Researcher: The target is a DUF6504 domain-containing protein from Chloroflexota: MSRFYAAGEKIAVETDEAQHPMSYIWQLQHYDVENIADHWRIDEDWWQQRLWRDYFKLTTTSGYLVLIYHDLVADNWYLQRVYD

The starting binder is a nanobody, numbered sequentially along its chain: QVQLQESGGGLVQAGGSLRLSCAASGNSFSNYFFGWYRQAPGKERELVASITTRGLPLYADSVKGRFTISRDNAKNTVYLQMNSLKPEDTAVYYCAAILRRKGVPLNLLPEGMDYWGQGTQVTVSS

Co-folded model of the target and the binder:
């Protein structure tokens, strides 16, 4: 299960008109998104501290598979996982 | 190929503002990432701010909230608006560029940049 409560590392993300990621900057490197393999949204704990995130499992043109999310409460993006 | 020329540096009192400009000549301005870098005496050149072809900015933590990078593709110019200046901001400021190549990761550290201006001195007095 790909459940993540860790915050991950904050990243800068460029999105298309549908708010889907096109590229991101992580550790002063710029990566292009090749394909979005999976996309889901979570919306939990609305009665206290809302957890509202838009997750993207995606491949980069450089060959990485990564999990990033958009924190919709704070309007920040995070890289949570790099798959080998 | 691109050639870069900075302007707008000078002497300013702490708390003041300056606006740096980087005029780019050559083809394909809109296809470059640009960055502002600075080097203080005795220190290594460091990233201040960068801006992607689509206008996404990135800032060093030390300048976040005080500096704003922007680009004007019609004028082939990149700007750095520097507000709330501190003596620690004293440095030579350089404009740099790298061509965006689809599918190739771009290194935004100084050693990843292909083209450099000659620099402009910013001195912030206390």
């Amino acid at each position: 299960m790909s459940r993540f409560y860790a915050a991950g590392e904050k990243i800068a993300v460029e999105t298309d008109e549908a708010q889907h990621p096109m590229s991101y900057i992580w550790q002063l490197q710029h990566y292009d998104v090749e394909n979005i393999a999976d996309h889901w949204r979570i919306d939990e704990d609305w009665w206290q501290q809302r957890l509202w995130r838009d997750y993207f499992k995606l491949t980069t043109t450089s060959g990485y598979l990564v999990l990033i999310y958009h924190d919709l409460v704070a309007d920040n993006w995070y890289l949570q996982r790099v798959y080998d | 190929q691109v050639q870069l020329q900075e302007s707008g540096g000078g002497l300013v009192q702490a708390g003041g503002s300056l606006r740096l400009s980087c005029a780019a000549s050559g083809n394909s301005f809109s296809n470059y990432f640009f960055g502002w870098y600075r080097q203080a005496p005795g220190k290594e050149r460091e990233l201040v701010a960068s801006i992607t072809t689509r206008g996404l900015p990135l800032y060093a933590d030390s300048v976040k909230g005080r500096f704003t990078i922007s680009r004007d593709n019609a004028k082939n110019t990149v700007y750095l608006q520097m507000n709330s200046l501190k003596p620690e901001d004293t440095a030579v400021y350089y404009c740099a560029a790298i061509l965006r190549r689809k599918g190739v990761p771009l290194n935004l550290l100084p050693e990843g940049m292909d083209y450099w201006g000659q620099g402009t001195q910013v001195t912030v007095s206390s």

Where does it sit?

Modeller: The site spans target strand residues A12 to E14, M22, I25 and Q29 to D32, with neighbouring loops. The binder's CDR2 lies by E14, while its CDR3 pairs backbone to backbone with target L28 and H30. All structures and effects on binding here are computed predictions, not measurements. Each mutant is compared with the parent, the best design so far.

Researcher: Take R54Y, R100Q and L106M. Binder R54 touches target E14 and M22, R100 forms a salt bridge with D32, and L106 pairs with H30's backbone. Do they help, hurt or do nothing?

Modeller: They are predicted to hurt badly. M106 keeps the pairing, but Y54 loses M22, Q100 loses D32, and the hydrogen bonds from binder T52 to E14 and G103 to D32 disappear. Removing positive charges beside acidic target residues may be the cost.

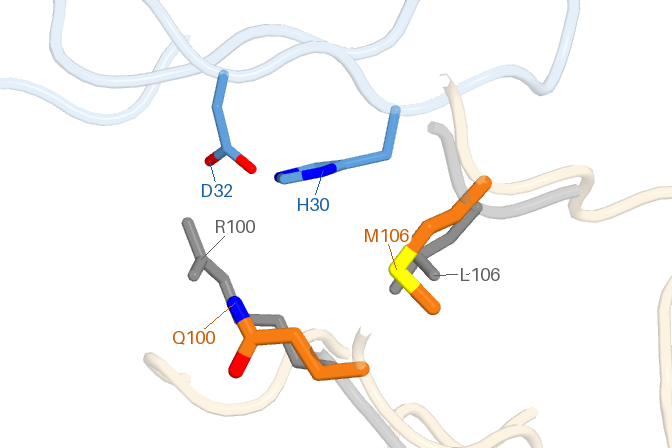
L106M and R100Q near target H30 and D32, with old side chains gray, new ones orange and target residues blue. In every panel, a dashed line is a polar contact in that particular model; some don't hold up in repeat predictions, and the text doesn't count them.

Researcher: Is complex formation favoured by L56F with L106Y? Binder L56, in CDR2, rests against target A12, V13 and E14, and L106 pairs with H30.

Modeller: It is strongly disfavoured in the prediction. F56 also reaches I25, Y106 leans on H30, and binder R54 gains salt bridges to E14 and D32. Yet binder T52 leaves E14 and framework L47 leaves target L28, so the added bulk may unseat neighbours.

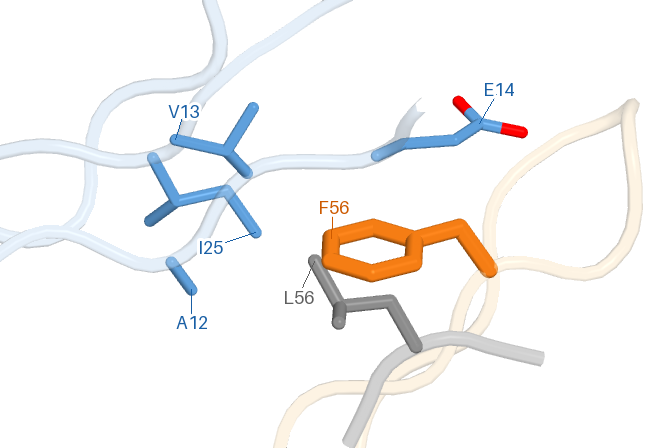
L56F beside target A12, V13, E14 and I25.

Researcher: In CDR3, V104 grazes target H30, N107 hydrogen-bonds to Q29, and L108 lies against I25 and L28. Would V104I, N107S and L108R strengthen or weaken binding?

Modeller: They are predicted to weaken it greatly, and the mutant has no reliable placement on the target. Putting a charge on the hydrophobic I25 and L28 patch is a plausible cause, though no change is isolated.

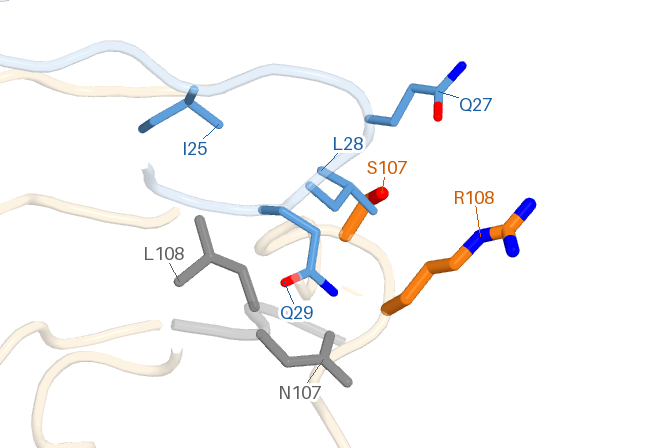
L108R and N107S laid onto the parent's pose, near target I25, Q27, L28 and Q29.

Researcher: Binder P105, in CDR3, contacts target Y31 and S62. Is P105F an improvement or a regression?

Modeller: A predicted regression. F105 gives up both and meets Q29 instead. The ring is probably too large for the spot proline occupies.

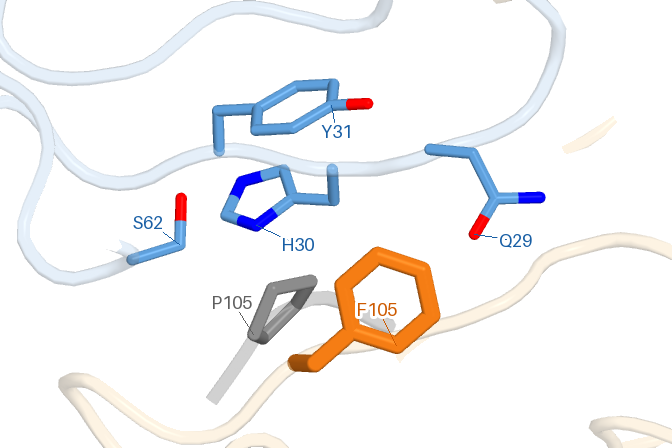
P105F among target Q29, H30, Y31 and S62.

Researcher: Is binding lost with R54I and L58P? In CDR2, R54 touches target E14 and M22, and L58 touches I25.

Modeller: Yes, predicted binding declines steeply. P58 still meets I25, but I54 loses M22 and binder T52 lets go of E14. Isoleucine cannot complement E14's charge, and proline may distort the backbone.

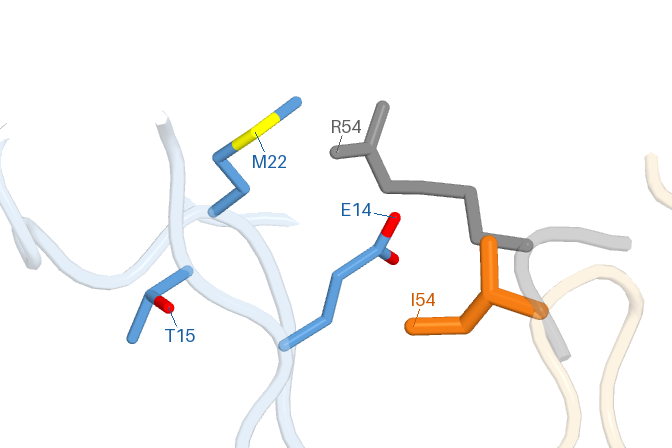
R54I near target E14, T15 and M22.

Researcher: Would you expect L58D, replacing that same leucine against target I25, to destabilise the complex?

Modeller: No, the complex is predicted to be stabilised, and this mutant becomes the parent. D58 touches target A12 instead, which does not explain the gain by itself.

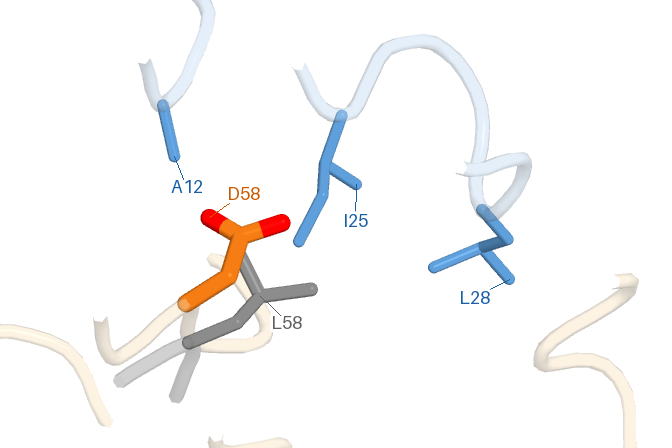
L58D near target A12, I25 and L28.

Researcher: Binder P105 now only brushes target H30 and S62, and L109, also in CDR3, rests on L28. How do you rate P105V with L109R?

Modeller: They help in the prediction, and both carry forward. V105 sits against Q29 and Y31, while R109 keeps L28 and hydrogen-bonds to Q27's backbone. Arginine's long stem and polar tip can do both jobs. These gains seem to outweigh binder N107 losing Q29 and L47 losing L28, but the credit cannot be divided.

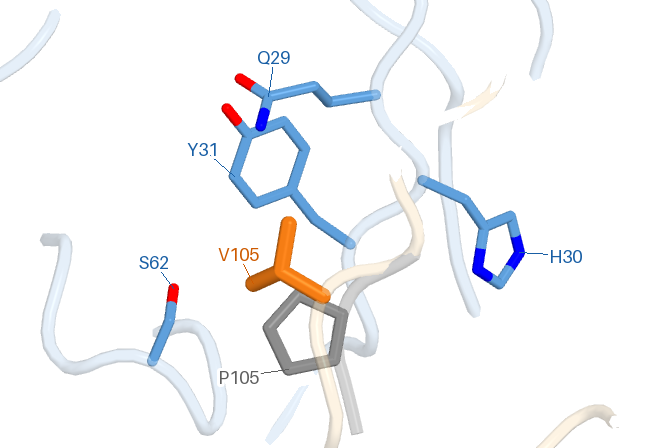
P105V among target Q29, H30, Y31 and S62.

Researcher: In CDR2, S50 skims target I25, T52 hydrogen-bonds to E14, and L56 covers A12 to E14. Do S50Y, T52S and L56F favour the complex?

Modeller: They are predicted to disfavour it. Y50 presses on I25, but S52 hardly reaches E14, F56 loses A12, and binder G103 loses its bond to D32. The new rings may crowd each other.

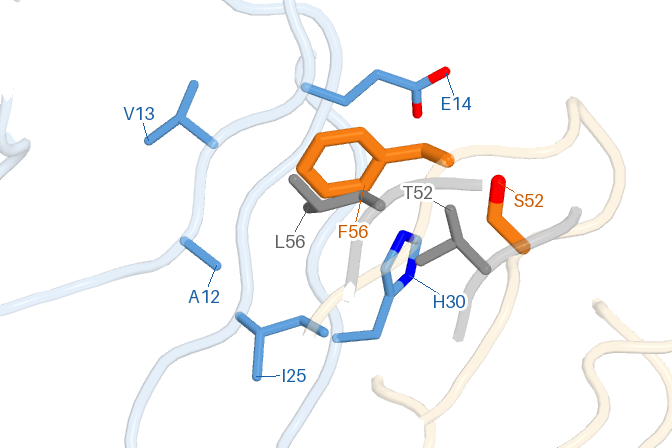
L56F and T52S near target A12, V13, E14, I25 and H30.

Researcher: Binder F33, in CDR1, lies against target H30, T52 bonds to E14, and R100 pairs with D32. Is binding stronger or weaker with F33A, T52S and R100H?

Modeller: Weaker, by prediction. A33 makes no lasting contact, S52 only grazes the target, and H100 hydrogen-bonds to D32 in place of the salt bridge. Binder G103 also loses D32. Shrinking these side chains probably costs more than neighbouring leucines recover by touching I25 and H30.

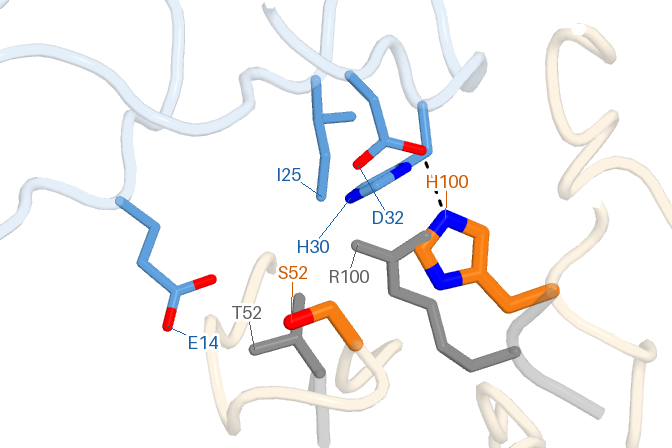
T52S and R100H near target E14, I25, H30 and D32.

Researcher: Is L56Y, at the leucine covering target A12 to E14, an advance or a setback?

Modeller: A predicted setback. Y56 hydrogen-bonds to V13's backbone and binder R54 gains a salt bridge to E14, but the A12 contact goes. Satisfying the hydroxyl may pull the ring out of place.

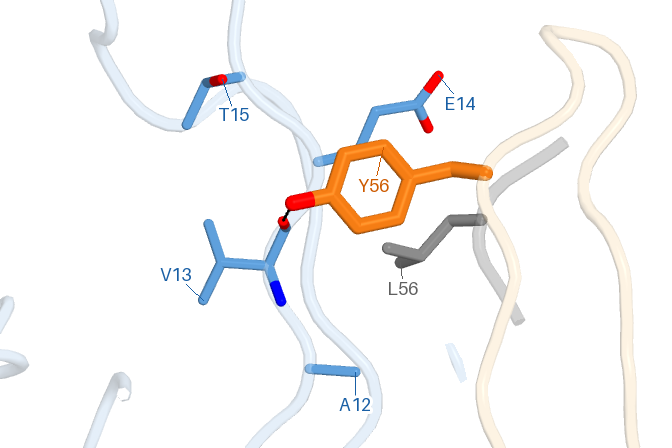
L56Y beside target A12, V13, E14 and T15.

Researcher: Binder G103, in CDR3, bonds through its backbone to target D32 and T61, and L108 covers I25 and L28 while pairing with L28's backbone. Is binding lost with G103A and L108M?

Modeller: Yes, predicted binding falls sharply, leaving no trustworthy pose. The loop may need glycine's flexibility, leucine's branched shape, or both.

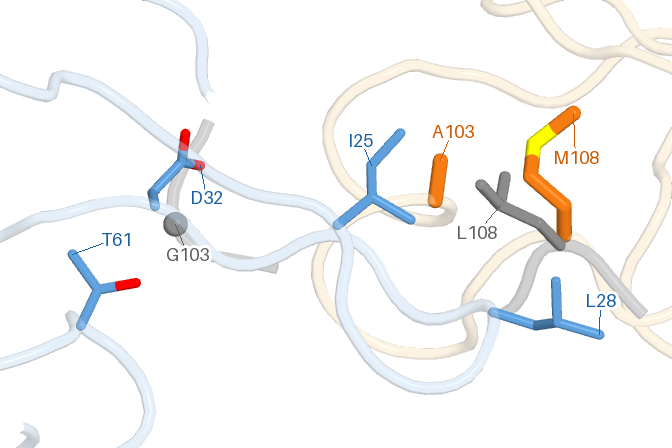
G103A and L108M laid onto the parent's pose, near target I25, L28, D32 and T61.

Researcher: Would S50Y and L56F, with T52 kept, destabilise the complex? Again, S50 skims target I25 and L56 covers A12 to E14.

Modeller: Yes, it is expected to be less stable. As before, Y50 meets I25, F56 misses A12, and binder G103 loses D32. So this pair is unfavourable even without T52S.

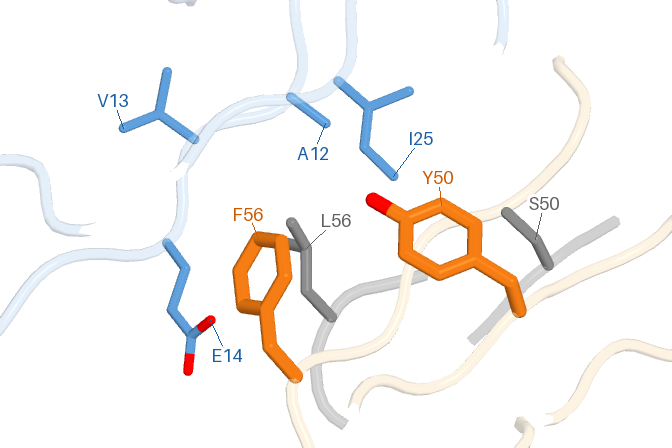
L56F and S50Y near target A12, V13, E14 and I25.

Researcher: Rate L56F, P57T and R100H. Binder L56 covers target A12 to E14, P57 just brushes A12, and R100 forms the D32 salt bridge.

Modeller: They are predicted to help, giving a new parent. F56 retains A12, V13 and E14, T57 makes no stable contact, and H100 hydrogen-bonds to D32. Binder R54 gains the E14 salt bridge, while G103 loses D32. L56F and R100H both appear in earlier losing mutants, so context matters. Replacing proline may let the ring settle, but nothing isolates that.

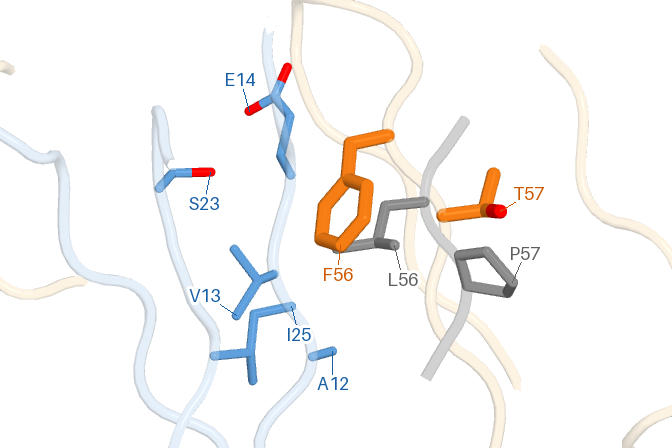
L56F and P57T near target A12, V13, E14, S23 and I25.

Researcher: Binder D58 now touches target A12 and I25, G103 bonds to T61, and V104 grazes H30. Is the complex favoured by D58G, G103L and V104I?

Modeller: It is heavily disfavoured in the prediction, and the binder shifts. G58 loses its contacts, L103 merely brushes T61 and S62, and I104 still only grazes H30. Losing the aspartate's packing and the glycine's backbone bond probably outweighs relieving the like-charge approach of binder K64 to target K10.

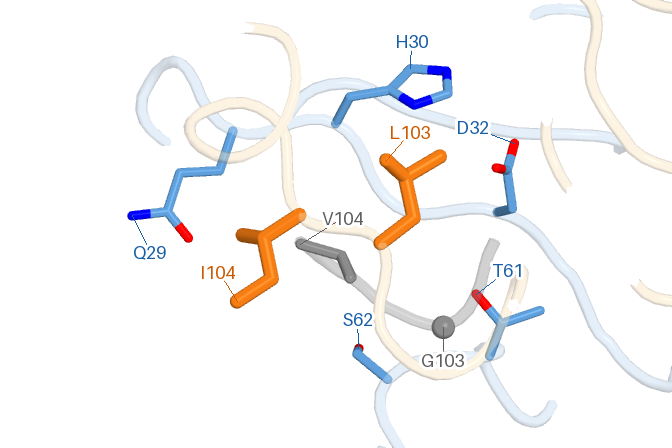
G103L and V104I near target Q29, H30, D32, T61 and S62.

Researcher: Does F33Y, at the binder ring lying against target H30, strengthen or weaken binding?

Modeller: It is predicted to weaken it. Y33 keeps the contact and adds a hydrogen bond to H30, so the contacts do not account for the drop. Partly burying a hydroxyl may cost more than the bond repays.

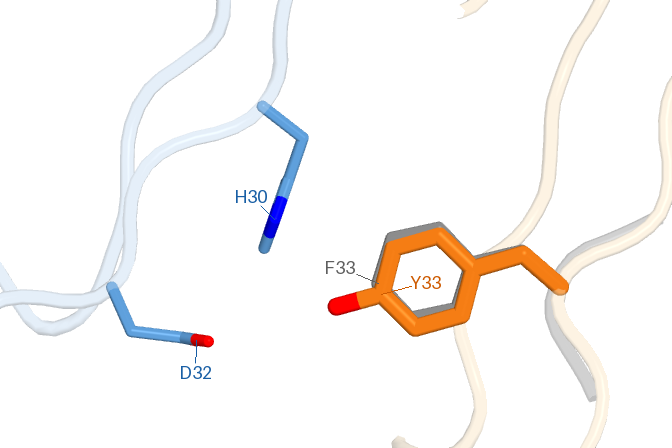
F33Y near target H30 and D32.

Researcher: Binder F56 spans target A12 to E14. Is F56I an improvement or a regression?

Modeller: A large predicted regression. I56 touches only E14, and binder R54 loses its salt bridge there. Isoleucine branches close to the backbone and probably cannot stretch along this strand as leucine or phenylalanine can.

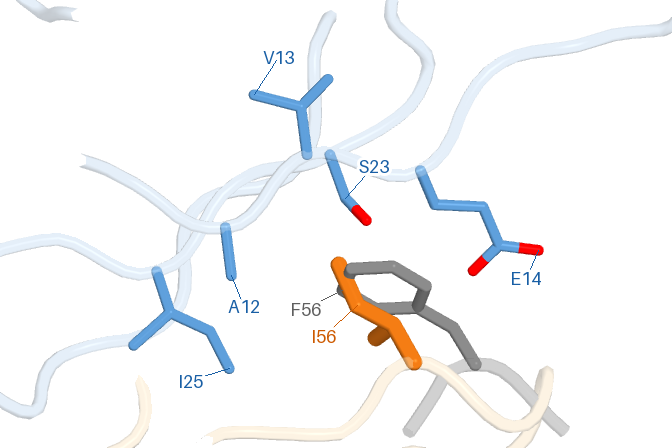
F56I near target A12, V13, E14, S23 and I25.

Researcher: Which design comes out best?

Modeller: The one carrying L56F, P57T, L58D, R100H, P105V and L109R. It has a confidently modelled interface and is predicted to bind far better than the start: QVQLQESGGGLVQAGGSLRLSCAASGNSFSNYFFGWYRQAPGKERELVASITTRGFTDYADSVKGRFTISRDNAKNTVYLQMNSLKPEDTAVYYCAAILHRKGVVLNLRPEGMDYWGQGTQVTVSS

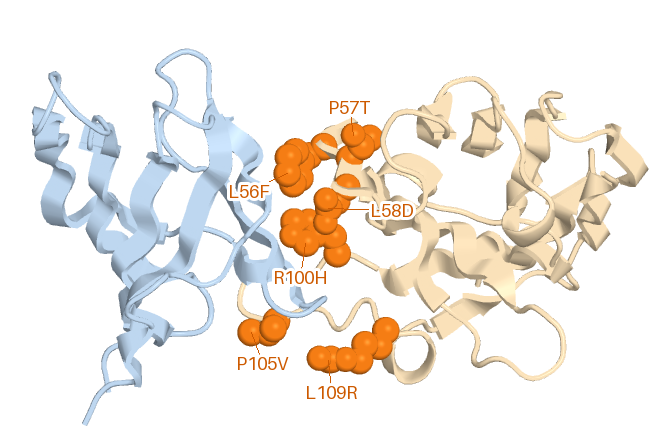
The final complex, with the target pale blue, the binder pale orange and side chains that differ from the start as orange spheres.

Researcher: What does this target want from a binder?

Modeller: The predictions favour a CDR3 whose residues 106 and 108 pair with the backbone of target H30 and L28, with leucine at 108 covering I25 and L28. Around that, they favour glycine at 103, a compact side chain at 105, a hydrogen-bonding partner for target D32 at 100, and arginine at 109 reaching target Q27. Elsewhere they favour phenylalanine at 33 against target H30, arginine at 54 by E14, aspartate at 58, and a hydrophobe at 56 spanning A12 to E14, with phenylalanine preferred only alongside T57 and H100. Several of these preferences rest on grouped changes.

They disfavour tyrosine at 33 or 56, isoleucine at 56 and phenylalanine at 105. Every mutant replacing binder S50, T52, R54, G103 or L108 also fares worse, though none is changed alone. An extra hydrogen bond does not guarantee better predicted binding here.